# Nanobody variants against a DUF1653 domain-containing protein

The target was a DUF1653 domain-containing protein from Burkholderiaceae. Its binding site consisted mostly of β-strands, with neighbouring loops and a helix at the margins. All structures and binding effects described here were predicted by computation, and none was measured.

Target sequence: MRQTHPSLFPIGSVLKHKKTGGFYQVIGLAKIEATLEMAYVYESRQTHDYWIRPQAEMEDGRFELAD

Starting nanobody: EVQLVESGGGVVQPGGSLRLSCAASGFTFSNYQMYWYRQAAGIERELIASISTGGSAYYVDSVKGRFTISRDNSENTMYLQMNSLRAEDTGLYYCAKLPSSVGLPSSGPVNLFLVWGQGTLVTVSS

This is the structural model for those sequences.
């Protein structure tokens, strides 16, 4: 699978938010036009809401891969 | 303006095959990662497959090896080839894309909504 930037969490992976315990699935990567930063697009496994968050923040240790 | 129209659903016996199509209009199809979701009765929609702008595919474990996602950017169409169908594959199948614009996060997450088609029904029954 090719991506435009290296990323810690592959598309399809399920993540656990360490503080809240919530589960999320990565559904894509996107570039933020204004900053040129990459962002994760992901879905809450509980609420099924969709979120976008800058890559650096997503990868700062708050999420871990879930089994 | 944006439209996603699924087709190709129907009734099929276990072990059978179907090919779904998602015809897209109102946006530059080749610029978007595309998604297939399905929804069984009484359950939330679930991601089953996605395909990148460059054609790289992801599948959830329950369909891996049985379903194949593909796209034809010249025809603005995404496909889902479904083989070895099982009763648990019964449901409405939707194609989806990310919205054309989203608010910029400076910090923290921003909520977004996927753009959905109307769905095509797949029934797997003997």
């Amino acid at each position: 699978m090719r991506q435009t930037h290296p990323s810690l969490f592959p598309i399809g992976s399920v993540l656990k938010h360490k503080k809240t315990g919530g589960f999320y699935q990565v559904i894509g990567l996107a570039k933020i036009e204004a900053t040129l930063e990459m962002a994760y697009v992901y879905e809450s496994r509980q609420t099924h809401d969709y979120w976008i968050r800058p890559q650096a923040e997503m990868e700062d240790g708050r999420f871990e891969l879930a089994d | 303006e944006v439209q996603l129209v699924e087709s190709g659903g129907g009734v099929v016996q276990p072990g059978g095959s179907l090919r779904l199509s998602c015809a897209a209009s109102g946006f530059t199809f080749s610029n978007y990662q595309m998604y297939w979701y399905r929804q069984a009765a009484g359950i939330e929609r679930e991601l089953i497959a996605s395909i990148s702008t460059g054609g790289s595919a992801y599948y959830v474990d329950s369909v891996k090896g049985r379903f194949t996602i593909s796209r034809d950017n010249s025809e603005n169409t995404m496909y889902l080839q479904m083989n070895s169908l099982r009763a648990e594959d019964t449901g409405l199948y939707y194609c989806a894309k990310l919205p054309s614009s989203v608010g910029l996060p400076s910090s923290g997450p921003v909520n977004l909504f996927l753009v959905w088609g109307q769905g095509t029904l797949v029934t797997v029954s003997s």

Residues were numbered sequentially along each chain, not by an antibody scheme. In the starting model, the binder's CDR3 ran along a target strand, with Val110 and Leu112 making backbone hydrogen bonds to target Ile52 and Tyr50, respectively. Binder Tyr37, Leu112, Leu114 and Trp116 gathered around target Tyr50, while binder Gln33, Tyr35 and Leu47 met target Ile27. Each round edited the best design so far and was judged against it.

## CDR3 and CDR2 contacts

The first round, Asn111→Lys, was predicted to strengthen binding. The asparagine in CDR3 had hydrogen-bonded to the backbone of target Tyr50 and rested against target Trp51. Lysine gave up that bond, kept the tryptophan contact and formed a salt bridge with target Asp49. Pairing with this acidic side chain probably outweighed the loss, and the edit was carried forward.

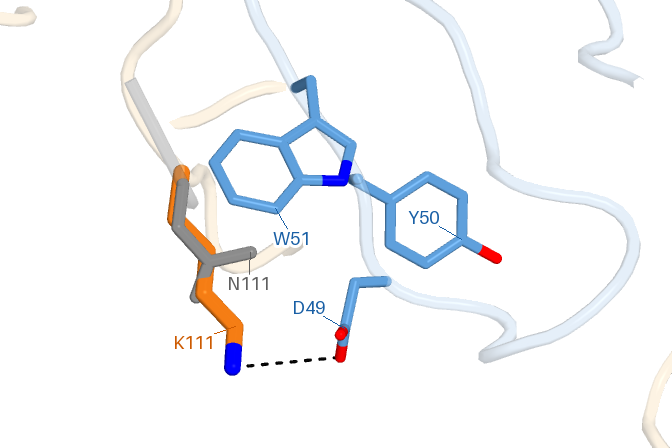
Asn111→Lys beside target Asp49, Tyr50 and Trp51, with the old side chain in gray, the new one in orange and target residues in blue. Here and below, any dashes link polar atoms that lie close in one sampled model; some don't hold up in repeat predictions, and the text doesn't count them.

Tyr58→Phe + Val110→Trp + Lys111→Met was expected to hurt binding badly, and no reliable pose emerged. Methionine could not preserve the salt bridge, tryptophan added bulk where CDR3 paired with target Ile52, and phenylalanine removed a CDR2 hydroxyl near target Ile11 and Gly12. Any of these could have contributed.

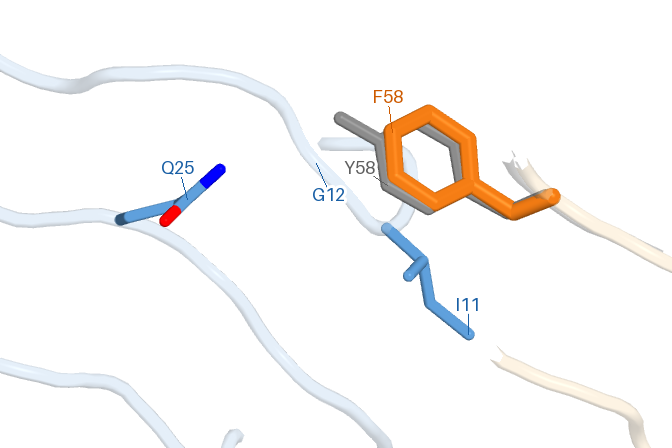
Tyr58→Phe near target Ile11, Gly12 and Gln25, with the variant laid onto the earlier design's pose.

Leu98→Trp alone was predicted to weaken binding greatly. Leucine at the base of CDR3 had lain against target Val41, whereas the variant could not be placed with confidence. The much larger indole ring probably did not fit that space.

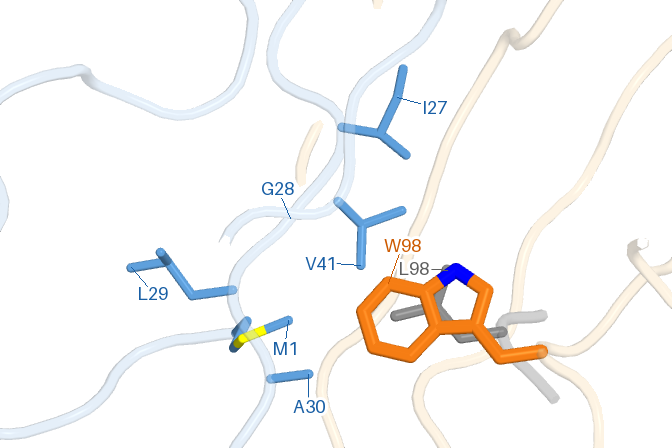
Leu98→Trp with target Val41 and the stretch from Ile27 to Ala30.

With Tyr58→Lys + Ser106→Ala + Leu112→Phe, the nanobody was expected to be a far weaker binder, and its position became uncertain. Leu112 had nestled among target Val41, Tyr50, Trp51 and Ile52, where a rigid ring may have been too large. Lysine also removed the aromatic surface facing target Ile11, while Ser106 had only grazed target Pro54. The effects could not be separated.

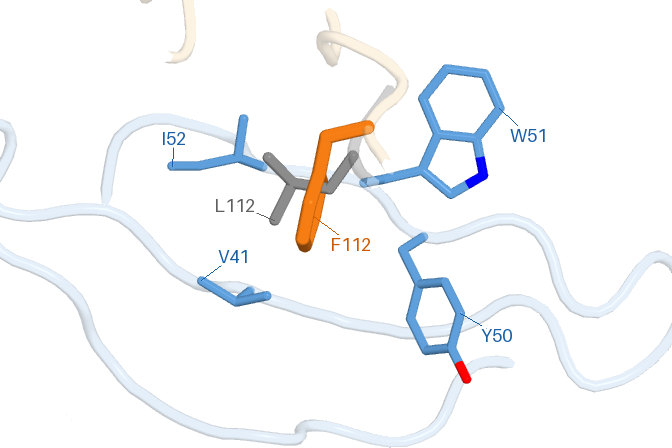
Leu112→Phe among target Val41, Tyr50, Trp51 and Ile52.

The next round, Thr53→Lys + Ser101→Ala + Leu114→Val, was predicted to be harmful. Position 53 in CDR2 made no lasting target contact with either side chain. Ser101 had brushed target Glu33, and its replacement settled against target Ile32. Valine at 114 still met target Tyr50, so the contacts did not explain the decline.

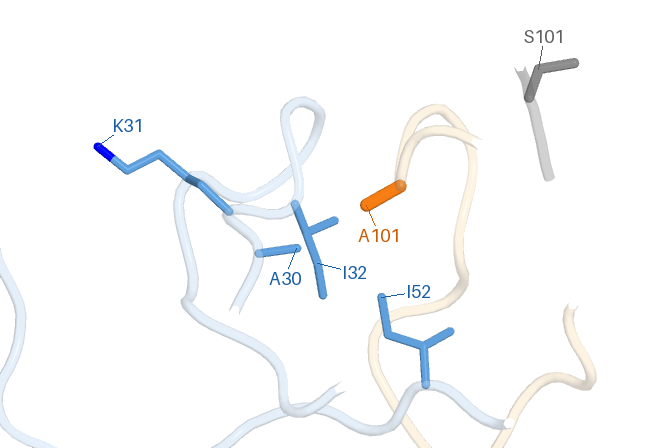
Ser101→Ala near target Ala30, Lys31, Ile32 and Ile52, with the old binder laid onto the new pose.

Leu114→His was expected to hurt severely. Leucine had offered a nonpolar surface to target Tyr50, and with histidine no dependable complex was obtained. A flat, more polar imidazole was apparently a poor substitute in the cluster around that tyrosine. The best design so far still carried only Asn111→Lys.

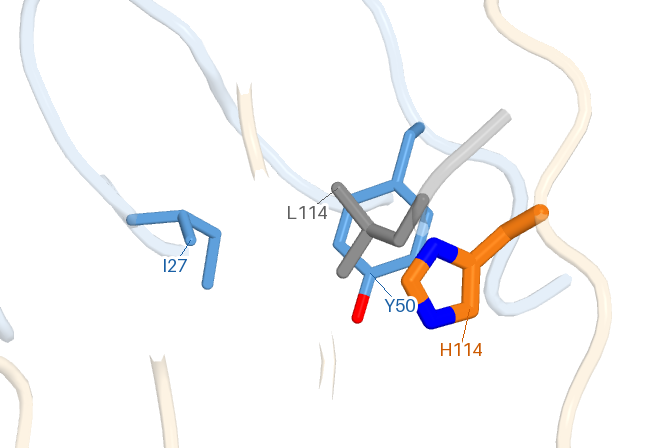
Leu114→His beside target Ile27 and Tyr50.

## CDR1 and the hydrophobic face of CDR3

Ser30→Phe + Tyr35→Phe + Leu112→Ile was predicted to strengthen binding greatly. Position 30 in CDR1 had no consistent target contact before or after. Phe35 stayed against target Ile27 but lost the tyrosine's hydrogen bond to its backbone, while binder Gln33 regained the bond to that backbone seen in the starting model.

Ile112 retained the backbone bond to target Tyr50 and the packing against target Tyr50, Trp51 and Ile52, though not Val41. Its β-branched side chain may have favoured the extended shape needed for strand pairing, and Phe35 may have spared the cost of burying a hydroxyl. No edit could be credited individually, and all three were carried forward.

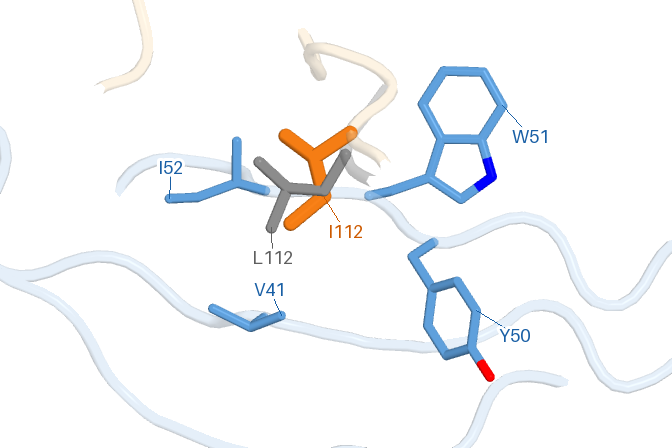
Leu112→Ile among target Val41, Tyr50, Trp51 and Ile52.

Adding Gly108→Ala + Val110→Ile + Leu114→His was predicted to be very harmful and left no trustworthy pose. The backbones of Gly108 and Val110 had bonded to target Glu57 and Ile52, respectively, and larger residues might have disturbed them. His114, already damaging alone in an earlier prediction, could also have been sufficient.

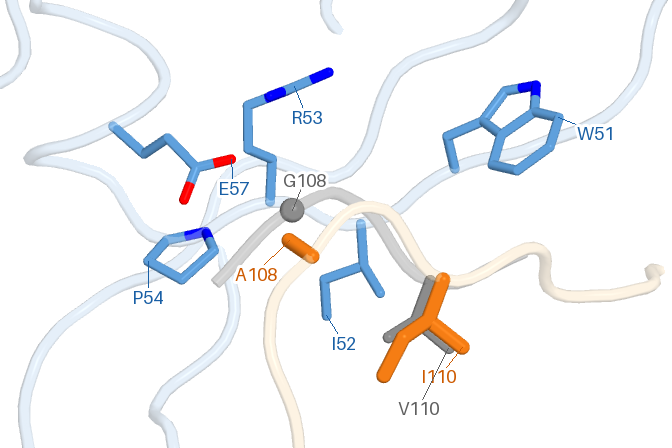
Gly108→Ala + Val110→Ile beside target Trp51 to Pro54 and Glu57.

Leu104→Ala was predicted to be harmless, but offered no clear gain and was not kept. Leucine in CDR3 had touched target Ile32 and Ile52, whereas alanine touched target Ile32 and Ala34. Binder Leu114 also picked up target Ile27, so small rearrangements may have offset the lost bulk.

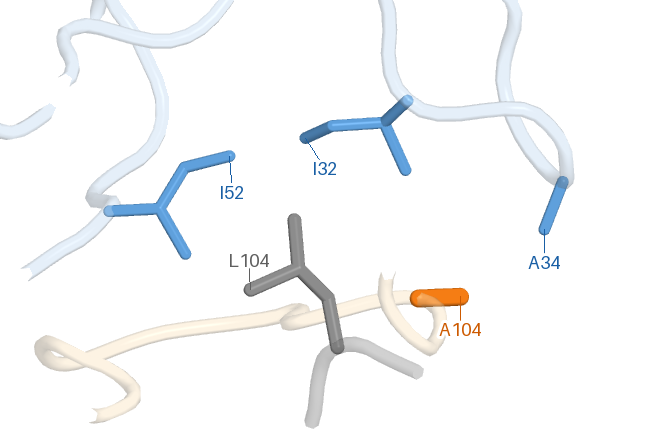
Leu104→Ala near target Ile32, Ala34 and Ile52.

Ile112→Val was expected neither to help nor to hurt. Valine preserved the backbone bond to target Tyr50 and the contacts with target Tyr50, Trp51 and Ile52, and binder Leu114 again reached target Ile27. Either β-branched hydrophobic residue seemed to suit this strand. Isoleucine stayed.

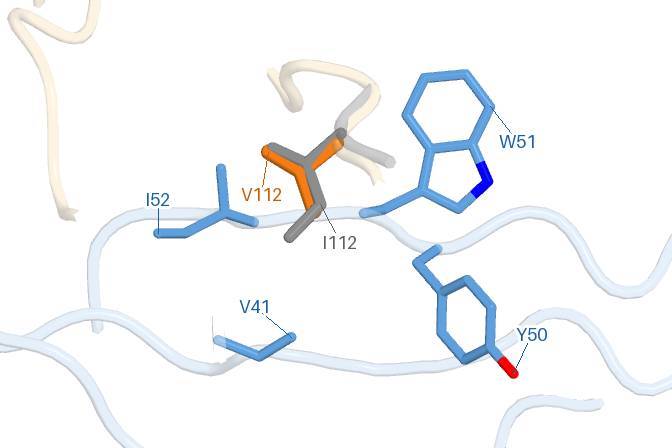
Ile112→Val among target Val41, Tyr50, Trp51 and Ile52.

The Leu98→Ile variant was expected to be about as strong a binder and was not adopted. Isoleucine still met target Val41, while binder Gln33 gained a hydrogen bond to the backbone of target Leu29 and binder Val110 packed against target Ile52. Together with the tryptophan result, this suggested that position 98 tolerated different branching more readily than extra volume.

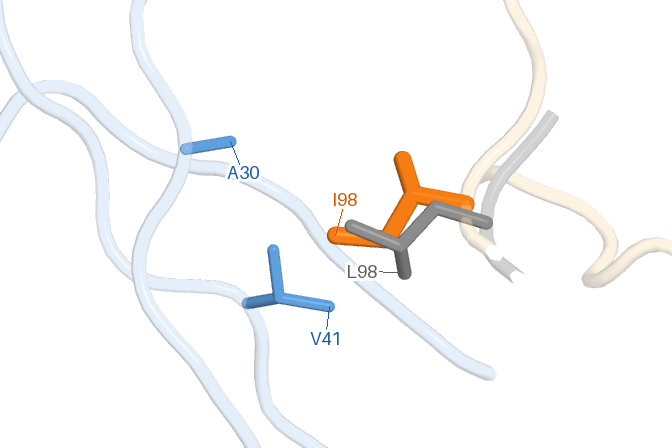
Leu98→Ile beside target Ala30 and Val41.

## The CDR2 edge and the paired strands

Tyr58→Arg was predicted to weaken binding. The tyrosine had covered target Ile11 and Gly12, but arginine only skimmed Ile11. Binder Ser100 and Val102 gained backbone bonds to target Lys31, and Val102 another to target Glu33. However, binder Gln33 lost its bond to target Ile27, and binder Tyr37 and Ile112 came away from target Tyr50 and Trp51, respectively. A flat ring probably seated the binder on this loop better than a flexible, charged chain.

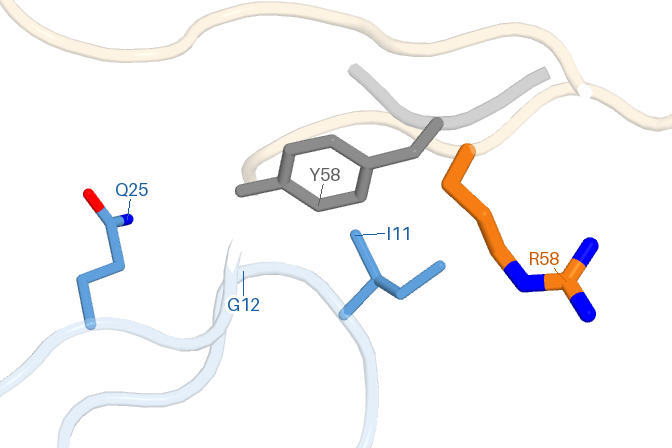
Tyr58→Arg near target Ile11, Gly12 and Gln25.

Phe35→Ile + Leu104→Thr + Ile112→Gln was expected to hurt greatly. The pose shifted, leaving Ile35 scarcely in reach of target Ile27 and neither Thr104 nor Gln112 in stable contact. Binder Tyr37, Gly108 and Pro109 lost their respective contacts with target Tyr50, Glu57 and Arg53, although binder Val102 gained contacts along target Lys31 to Glu33. Shrinking one hydrophobic residue and making two others polar plausibly undermined the original seating.

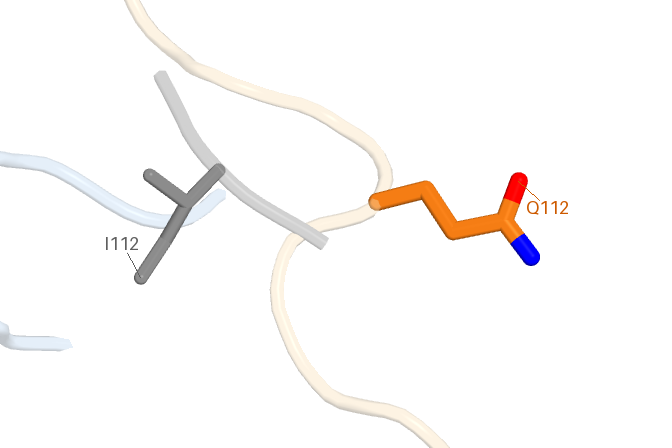
Ile112→Gln with the old binder laid onto the new pose and no target residue close enough to be drawn.

The combination Leu104→Trp + Val110→Ile + Leu114→Tyr was predicted to be highly harmful, with no well-defined complex. It put large aromatics where leucines had fitted against target Ile32, Ile52 and Tyr50, and enlarged a strand-pairing residue. Crowding was a reasonable explanation, though its source was unresolved.

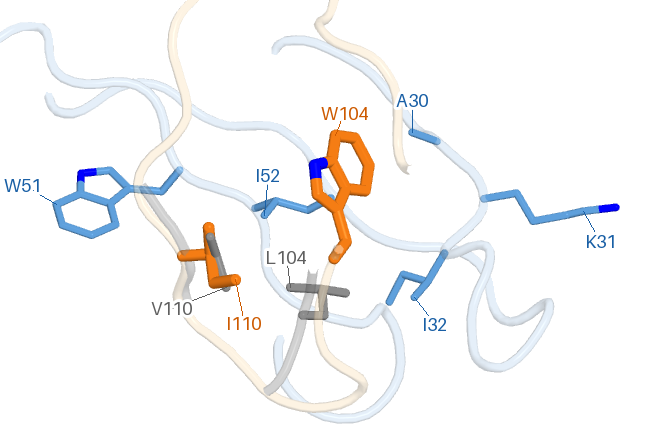
Leu104→Trp + Val110→Ile near target Ala30 to Ile32, Trp51 and Ile52.

## Loop contacts around the site

Gln33→Leu in CDR1 was predicted to be harmless. It exchanged the hydrogen bond to the backbone of target Ile27 for packing against target Gly28, suggesting that a nonpolar contact could stand in for that bond. With no clear gain, glutamine was retained.

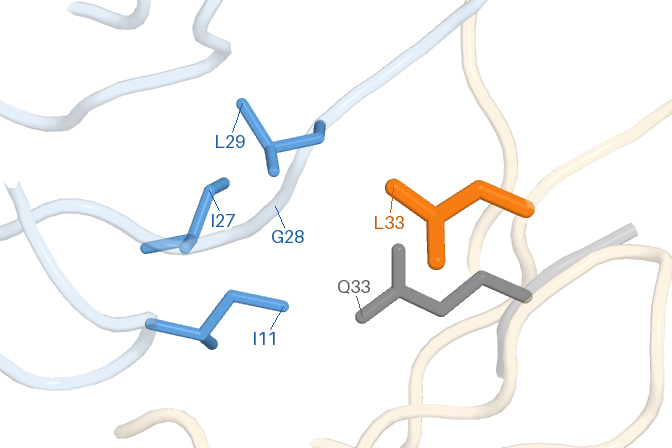
Gln33→Leu near target Ile11, Ile27, Gly28 and Leu29.

Ser107→Tyr + Gly108→His + Pro109→Leu was expected to give a much weaker binder, for which no convincing placement was found. Ser107 had lightly touched target Glu57, the Gly108 backbone had bonded to it, and Pro109 had rested on target Trp51 and Arg53. Glycine permits unusual backbone angles and proline restricts them, so replacing both may have reshaped this part of CDR3.

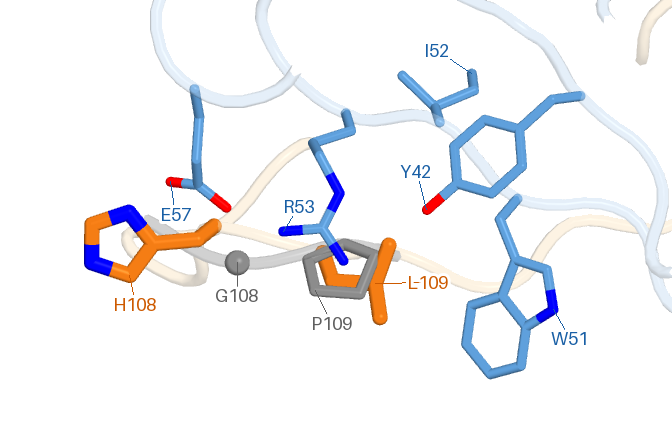
Gly108→His + Pro109→Leu near target Tyr42, Trp51, Ile52, Arg53 and Glu57.

Ser101→Arg was predicted neither to strengthen nor to weaken binding and was not kept. Serine had made only glancing contact with target Glu33. Despite its complementary charge, arginine formed no persistent contact, perhaps because it remained in solvent.

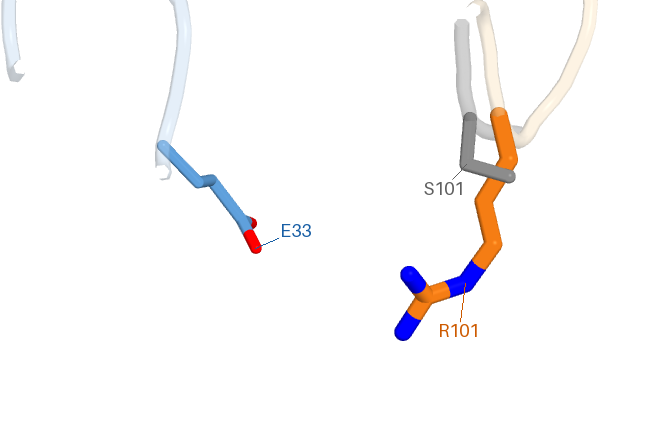
Ser101→Arg with target Glu33.

Tyr58→Phe + Gly108→His + Leu114→Asp was predicted to weaken binding sharply, and the pose was unreliable. Aspartate put a charge where leucine had met target Tyr50, and histidine replaced the glycine bonded to target Glu57. Both seemed likelier causes than the hydroxyl lost near target Ile11, but Tyr58→Phe was never tried alone.

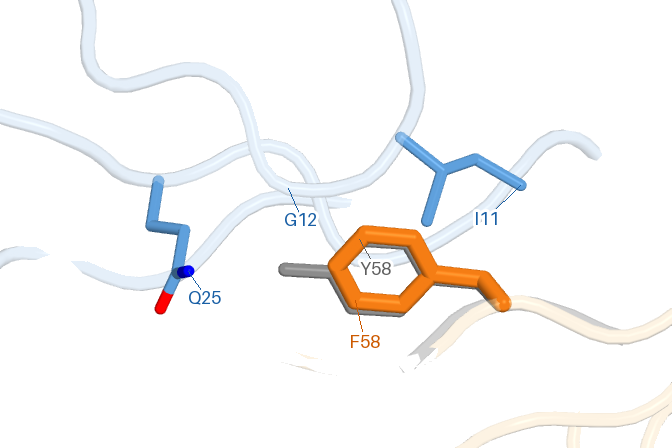
Tyr58→Phe beside target Ile11, Gly12 and Gln25, with the variant laid onto the earlier design's pose.

## The whole interface

The best design overall carried Ser30→Phe + Tyr35→Phe + Asn111→Lys + Leu112→Ile. It was expected to be a far stronger binder than the start, and its interface was modelled with moderate confidence.

Final nanobody: EVQLVESGGGVVQPGGSLRLSCAASGFTFFNYQMFWYRQAAGIERELIASISTGGSAYYVDSVKGRFTISRDNSENTMYLQMNSLRAEDTGLYYCAKLPSSVGLPSSGPVKIFLVWGQGTLVTVSS

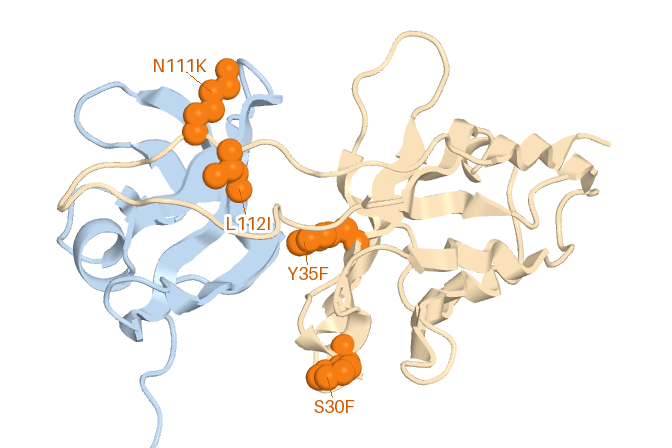
The final complex, with the target in pale blue, the binder in pale orange and side chains that differ from the start as orange spheres.

The predictions favoured a CDR3 that paired its backbone with target Tyr50 and Ile52 through binder positions 110 and 112. The preferred side chains were lysine at 111, facing target Asp49, and isoleucine or valine at 112. Around that strand, the models favoured Leu114 against target Tyr50, leucine or isoleucine at 98 against target Val41, and Tyr58 over target Ile11 and Gly12. Phe35 against target Ile27 and the retention of Gly108, Pro109 and Val110 were supported only by combined edits. Binder positions 33, 101 and 104 accepted leucine, arginine and alanine, respectively, without predicted gain.

The predictions argued directly against tryptophan at binder position 98, histidine at 114 and arginine at 58. Less directly, they disfavoured the other replacements tried for Leu114, an aromatic or polar residue at 112, and added bulk from 108 to 110. Overall, they favoured modestly sized hydrophobic side chains around an intact strand pairing, with a positive charge placed where it could reach target Asp49.